Engineer: The target is a DUF4440 domain-containing protein from Bacteroidota.

Target sequence: MKKSFLAVVILIMVSTCLRAQSQGRSEKTKVNQAVTKLFDGIATVDTELMKQYATDNFLLLENGAVWNMDTLINKLTRPKGRSFSQINHLDFMETEVTGSTAWVAYNNAADITIDGKTTTIKWLESAFLVRQGKDWKIRLLHSTVLKPKAQ

Starting binder: MLLALRLDDNDDDDDDDELVVEAVVEGADEEEIFRVASEALEEAREDNGNSPKNIVVIVNVYNDDDGSLSYYIFRFGPNNDLEDFLELIFR

The two are predicted to dock like this:
Amino acid sequence: MKKSFLAVVILIMVSTCLRAQSQGRSEKTKVNQAVTKLFDGIATVDTELMKQYATDNFLLLENGAVWNMDTLINKLTRPKGRSFSQINHLDFMETEVTGSTAWVAYNNAADITIDGKTTTIKWLESAFLVRQGKDWKIRLLHSTVLKPKAQ
Amino acid sequence: MLLALRLDDNDDDDDDDELVVEAVVEGADEEEIFRVASEALEEAREDNGNSPKNIVVIVNVYNDDDGSLSYYIFRFGPNNDLEDFLELIFR
């Protein structure tokens, strides 16, 4: 009788712990997806998608300057009369979620294809996110472009 | 400052006759950007022993005033004729 009650209590505590751990992993995935979706918007110049995954007071620290969303959008140019595509590959190094805030650190590599020829631009980045309702949105993005090295 | 990089993103499966090199400048005007591209081309030719490859020079222009990065892409044929030119601002 007492052993059976203790076993039930232990099982309940283990099940509760496993559910909390699964919830934390789900939130990290949502945070990483929010950053990925922002760059999907950038890559395709989908400004509505970009705004969807950023807060109204979004800031981007870009190579020593401070950009807002309007500045970022105005900087997105694409060549006229040429085939162009951009695909970003994010390699998340660390994601931490604390309540309704999160931060990520990641490598960002963009494969740029123009008229069938591909080159790669790389950044080292971090982002701070807040949860608004069910959605994670980027509040602050800090980006350092990685300069190519001489050979 | 002139930096030259060889970028070989092709599989070595056939006739990749295009060599990509990069240079970096800060706050440069158009005349300096073209001069840097010409110097990168000359250095790439010397390093590759008169190979009859097309050479793509990418000049990375870092603009301290607004943090933007501009790419000037020069495509040179085997005889060093400029065959194509493109300017982009990336993020």

Analyst: All structures and effects here are model predictions, with no experimental test behind them.

Engineer: What does I73F do in the binder's fourth strand?

Analyst: It makes the binder far more likely to bind, by the model, and this variant becomes the template. I73 only grazes target I114, and F73 has no steady partner, so direct contact doesn't explain the gain. The larger ring may reseat its neighbors: binder Y71 shifts from target I121 to I114, and binder F85 gains a backbone hydrogen bond to target R82.

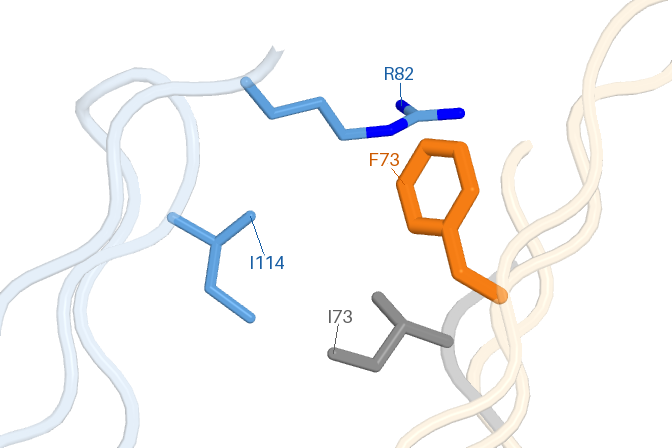
I73F near target R82 and I114, with the old side chain gray, the new one orange and target residues blue. Throughout, dashed lines are the polar contacts of just the one model drawn; the text counts only contacts that most of the models share.

Engineer: And N60Q, in the third strand?

Analyst: The model finds it less likely to bind, so N60 stays. The asparagine has no steady contact here, and the longer glutamine only brushes target T119 and P148. Binder S68 loses its hydrogen bond to target K75, but the cause of the decline is unclear.

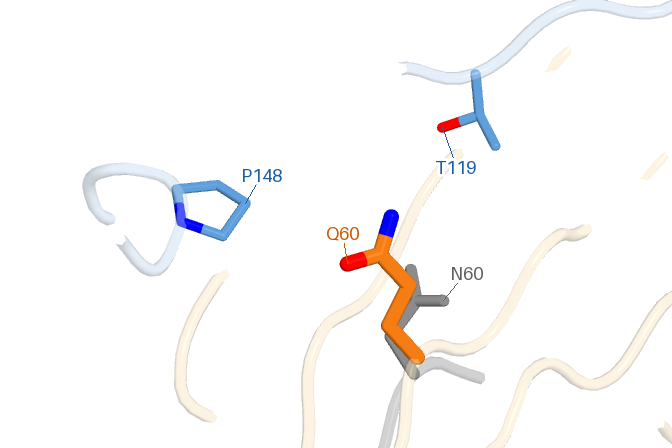
N60Q with target T119 and P148.

Engineer: How about E26G, Y62P, D84E and I89L together?

Analyst: Predicted binding is far less likely, and no reliable pose emerges. In the template, binder E26 and D84 form salt bridges with target K147 and R82, binder Y62 rests against target V145 and K147, and binder I89 meets target K75 and T77. Glycine removes a charge, and both it and proline suit strands poorly, but this variant can't apportion blame.

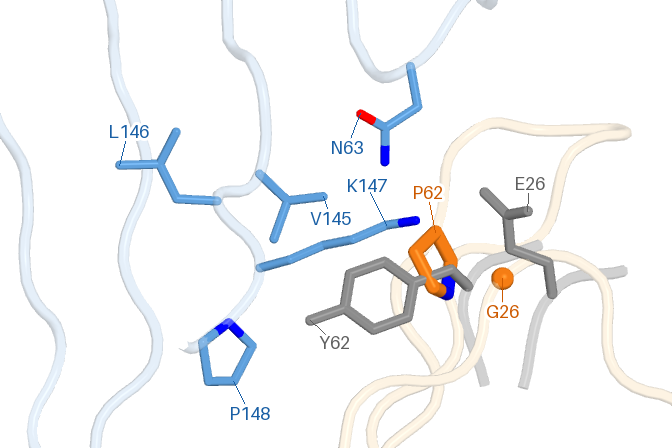
Y62P and E26G with target N63, V145, L146, K147 and P148.

Engineer: What about D8T, N10E, L19I and Y71L?

Analyst: This variant is more likely to bind, by the model, and becomes the template. In the fourth strand, L71 keeps tyrosine's contact with target I114, suggesting an aliphatic side chain is enough there. The other new residues have no steady target contact, although binder E18 and V20 now lean on target K117. No substitution earns the credit alone.

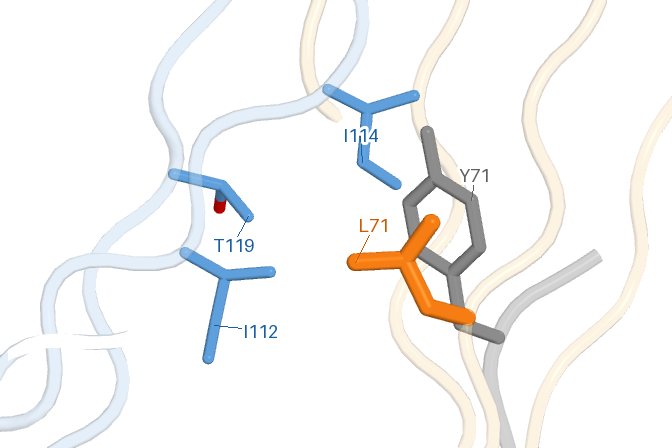
Y71L with target I112, I114 and T119.

Engineer: Suppose we combine E10W, G67Y, D84W and F85A.

Analyst: Binding becomes far less likely in the prediction, so the template stands. Binder G67, in the fourth strand, makes a backbone hydrogen bond to target N63; tyrosine instead presses against target G64 and A65. W84 still touches target R82 but cannot form the salt bridge. W10 reaches target T118, and A85 drops a faint contact. The added aromatic surface may not repay the lost polar pairings.

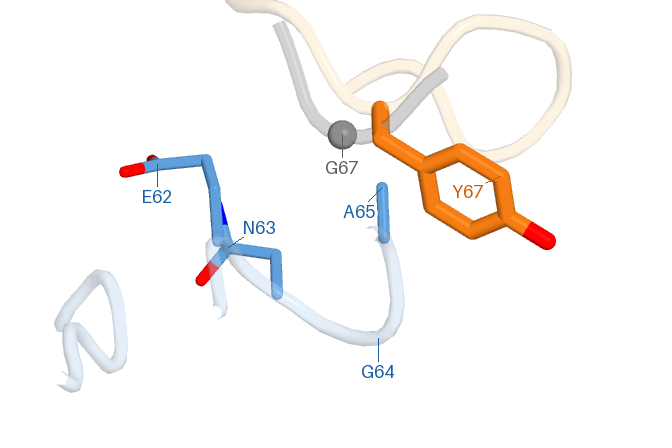
G67Y with target E62, N63, G64 and A65.

Engineer: Where do L3V, F85Y, L86Y and F90H lead?

Analyst: To a design the model rates less likely to bind, which isn't kept. V3 loses leucine's contact with target K147, and Y86, in the fifth strand, loses target P79. Y85 changes little. In the terminal loop, H90 keeps target I112 and I121 and hydrogen-bonds to Q86, but gives up F90's backbone bond to target K75. Any of these losses could contribute.

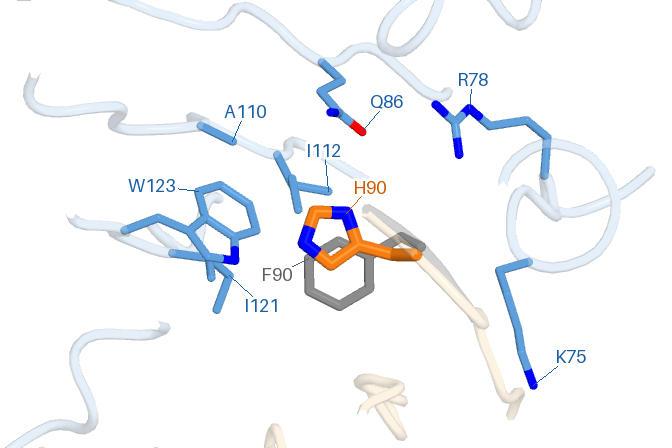
F90H with target K75, R78, Q86, A110, I112, I121 and W123.

Engineer: And V20F, E26K, D66P and I89E?

Analyst: The variant is far less likely to bind, by the model, and has no dependable pose, so we leave it. E26K puts a positive charge opposite target K147, while D66P removes a loop's salt bridge to target K75. F20 adds bulk beside target K117, and E89 replaces an isoleucine lying along target K75. These are plausible costs, none of them isolated.

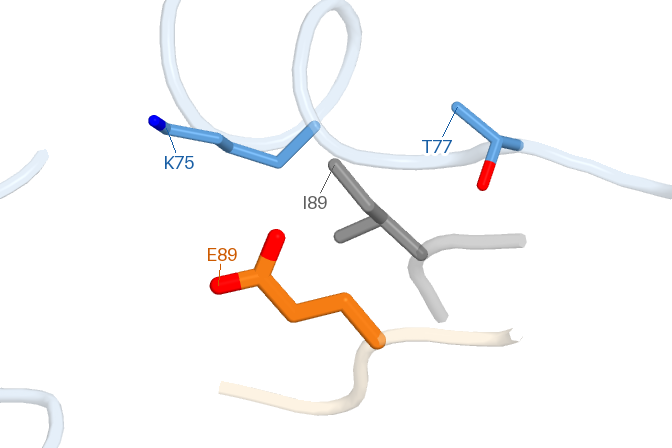
I89E with target K75 and T77.

Engineer: What happens with Y62F, S68T, F73L and F90H?

Analyst: It is about as likely to bind as the template, by the model, and the template stays. F62 keeps target V145 and K147, so the hydroxyl seems dispensable. L73 meets target I114, as F73 does in this template. T68 hydrogen-bonds to target K75, where serine simply rested, and H90 retains the backbone bond to that lysine. The changes may be mild, or may offset each other.

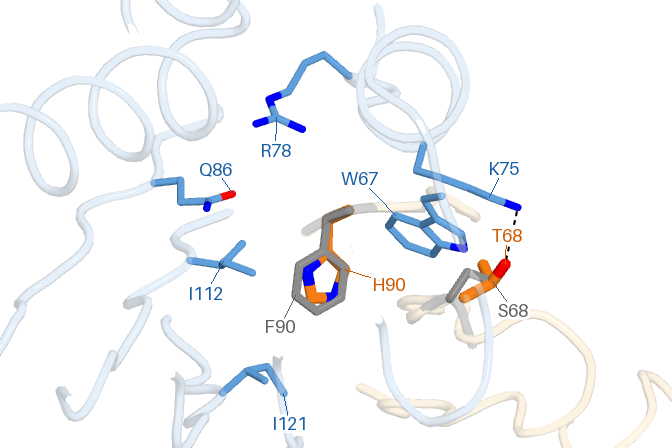
F90H and S68T with target W67, K75, R78, Q86, I112 and I121.

Engineer: How do D15H, R75Y, F85K and R91Y fare?

Analyst: The model makes them far less likely to bind, so none is kept. The binder's terminal R91 lies among target W67, L72 and W123, forms salt bridges with E62 and E125, and hydrogen-bonds to S143. Tyrosine keeps much of the packing but loses those polar links, a likely cost. Binder Y75 also gives up a salt bridge to target D115, while H15 and K85 make no steady contact.

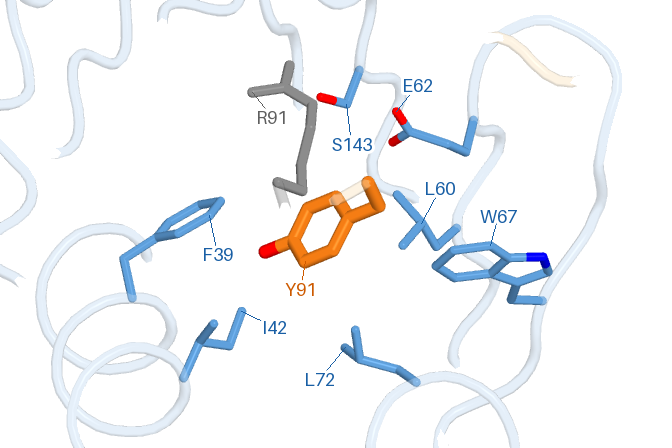
R91Y, with the old binder laid onto the new pose, beside target F39, I42, L60, E62, W67, L72 and S143.

Engineer: What about L2M, E22A, L69K and L86F?

Analyst: Again the template holds, since predicted binding is far less likely. F86 keeps leucine's partners, target P79, R82 and I114, and M2 loses only a glancing contact. A22, in the second strand, cannot make glutamate's hydrogen bond to target T119. K69 gains a salt bridge to target E62 but places charge against hydrophobic W123 and V145, which may cost more than it returns.

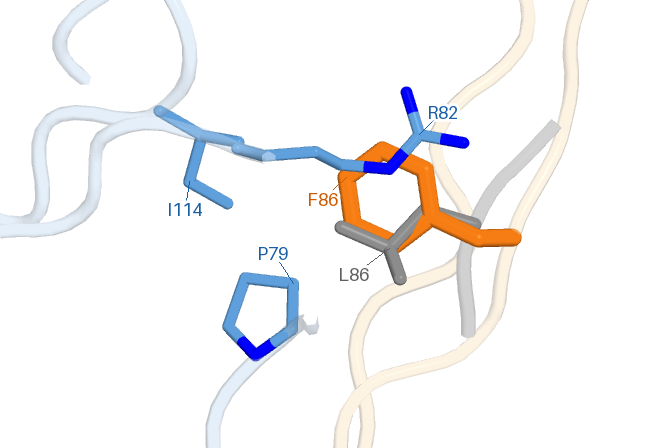
L86F with target P79, R82 and I114.

Engineer: And F90T alone?

Analyst: The computed likelihood of binding is about unchanged, so F90 stays. Threonine gives up the ring's contacts with target I112 and I121, keeps the backbone bond to K75, and adds hydrogen bonds to R78 and Q86. It looks like an even exchange of nonpolar for polar contact.

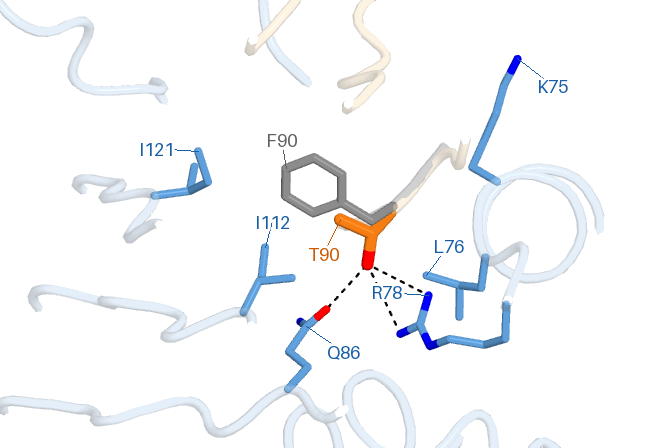
F90T with target K75, L76, R78, Q86, I112 and I121.

Engineer: How about E10A, E18L, E26M and I58M?

Analyst: Far less likely to bind, by the model, and not carried forward. In the second strand, L18 and M26 still touch target K117 and K147, but both salt bridges disappear. M58 keeps target T119, and position 10 has no steady contact before or after. I infer that these lysines favor acidic partners over greasy ones.

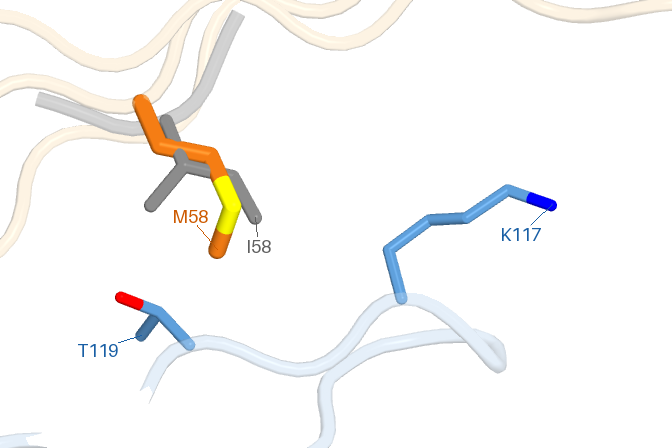
I58M with target K117 and T119.

Engineer: What does Y62P do by itself?

Analyst: It leaves the binder far less likely to bind in the model, so Y62 remains. Proline loses target K147 and scarcely reaches V145, and binder L69 comes away from target W123 and V145. Proline lacks both the aromatic surface and a backbone NH, so it probably disturbs the third strand too. This substitution could account for the earlier decline in the variant containing it.

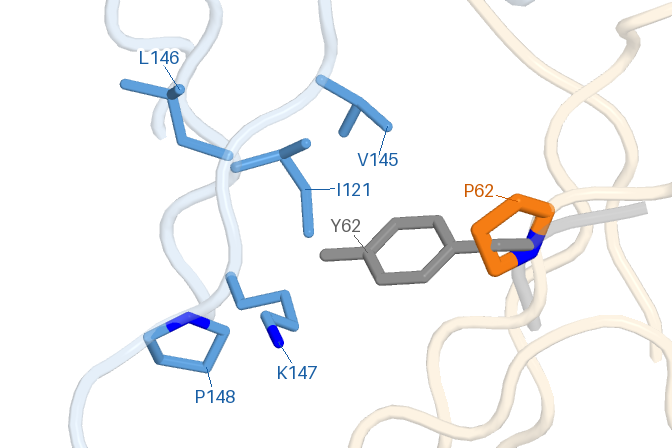
Y62P with target I121, V145, L146, K147 and P148.

Engineer: And D11L, S38E, V59I and F90T?

Analyst: Together they are more likely to bind, by the model, giving a new template. T90 again trades target I112 and I121 for hydrogen bonds to R78 and Q86. That was neutral alone, so the gain presumably needs at least one of the others. L11 in a loop, E38 in the helix and I59 in the third strand make no steady target contact; they may act through the binder's fold.

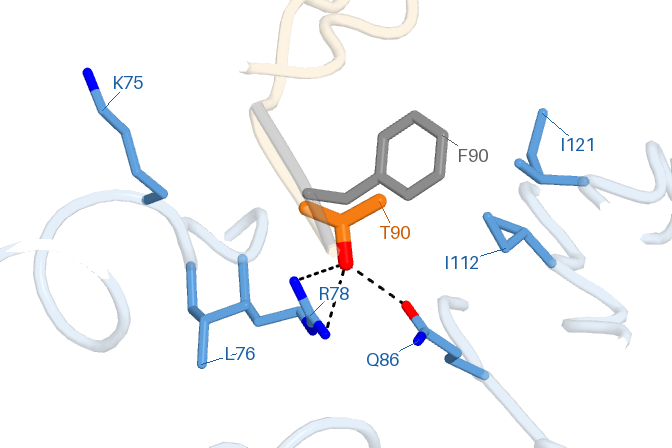
F90T with target K75, L76, R78, Q86, I112 and I121.

Engineer: What comes of E18Q, V56E, D64S and L86T?

Analyst: The prediction shifts to less likely to bind, and we keep the template. Q18 reduces the salt bridge with target K117 to a hydrogen bond, and E56 touches that lysine, as valine does, without replacing the bridge. T86 hydrogen-bonds to target R82 but loses P79, and S64 sheds only faint contacts. Weaker charge pairing and reduced packing may both matter.

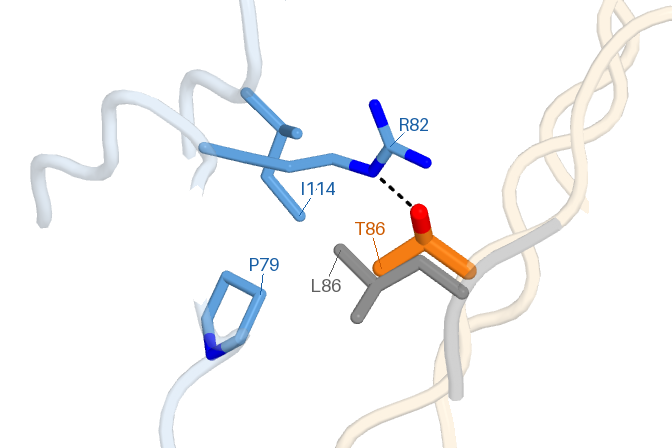
L86T with target P79, R82 and I114.

Engineer: And E26R, D66Y, L86M and R91E?

Analyst: By the model, binding is far less likely, and the pose is unresolved, so these are dropped. E91 would bring negative charge to target E62 and E125, and R26 positive charge to target K147. Y66 forfeits the salt bridge to target K75. L86M is chemically milder, though its share is unknown.

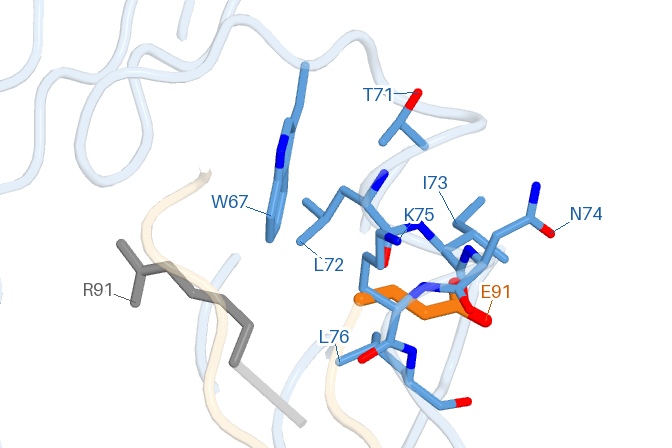
R91E, with the variant laid onto the earlier design's pose, beside target W67, T71, L72, I73, N74, K75 and L76.

Engineer: Which design comes out best overall?

Analyst: The current template, carrying D8T, N10E, D11L, L19I, S38E, V59I, Y71L, I73F and F90T. The model finds it far more likely to bind than the start and is confident in its interface.

Final binder: MLLALRLTDELDDDDDDEIVVEAVVEGADEEEIFRVAEEALEEAREDNGNSPKNIVVIINVYNDDDGSLSLYFFRFGPNNDLEDFLELITR

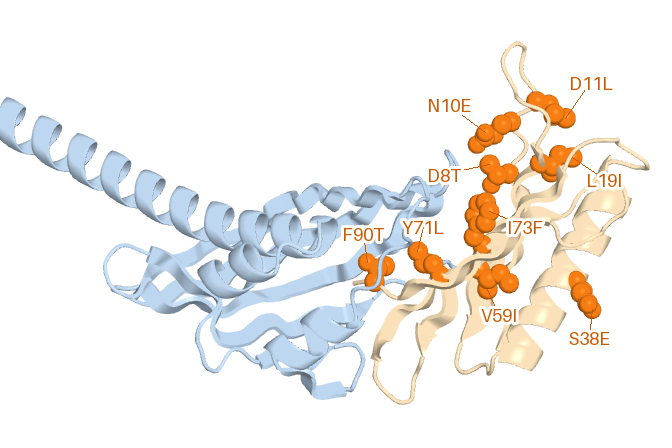
The whole final complex, with the target pale blue, the binder pale orange and side chains that differ from the start as orange spheres.

Engineer: So what does this target want from a binder?

Analyst: The predictions favor matched charges around a nonpolar sheet surface. Binder E18, E26, D66 and D84 pair with target K117, K147, K75 and R82, while binder R91 fills an aromatic-lined site with acidic E62 and E125. That evidence comes from combined substitutions, so individual weights are uncertain.

They also favor an aromatic at binder position 62 against target V145 and K147, phenylalanine over isoleucine at 73 near target I114, and leucines at 69 and 86. Binder N60 and E22 hydrogen-bond to target T119, and positions 89 and 90 make backbone bonds to target T77 and K75, with either phenylalanine or threonine serving at 90. The predictions argue against proline at 62, glutamine at 60 and, less directly, neutralizing or reversing the paired charges.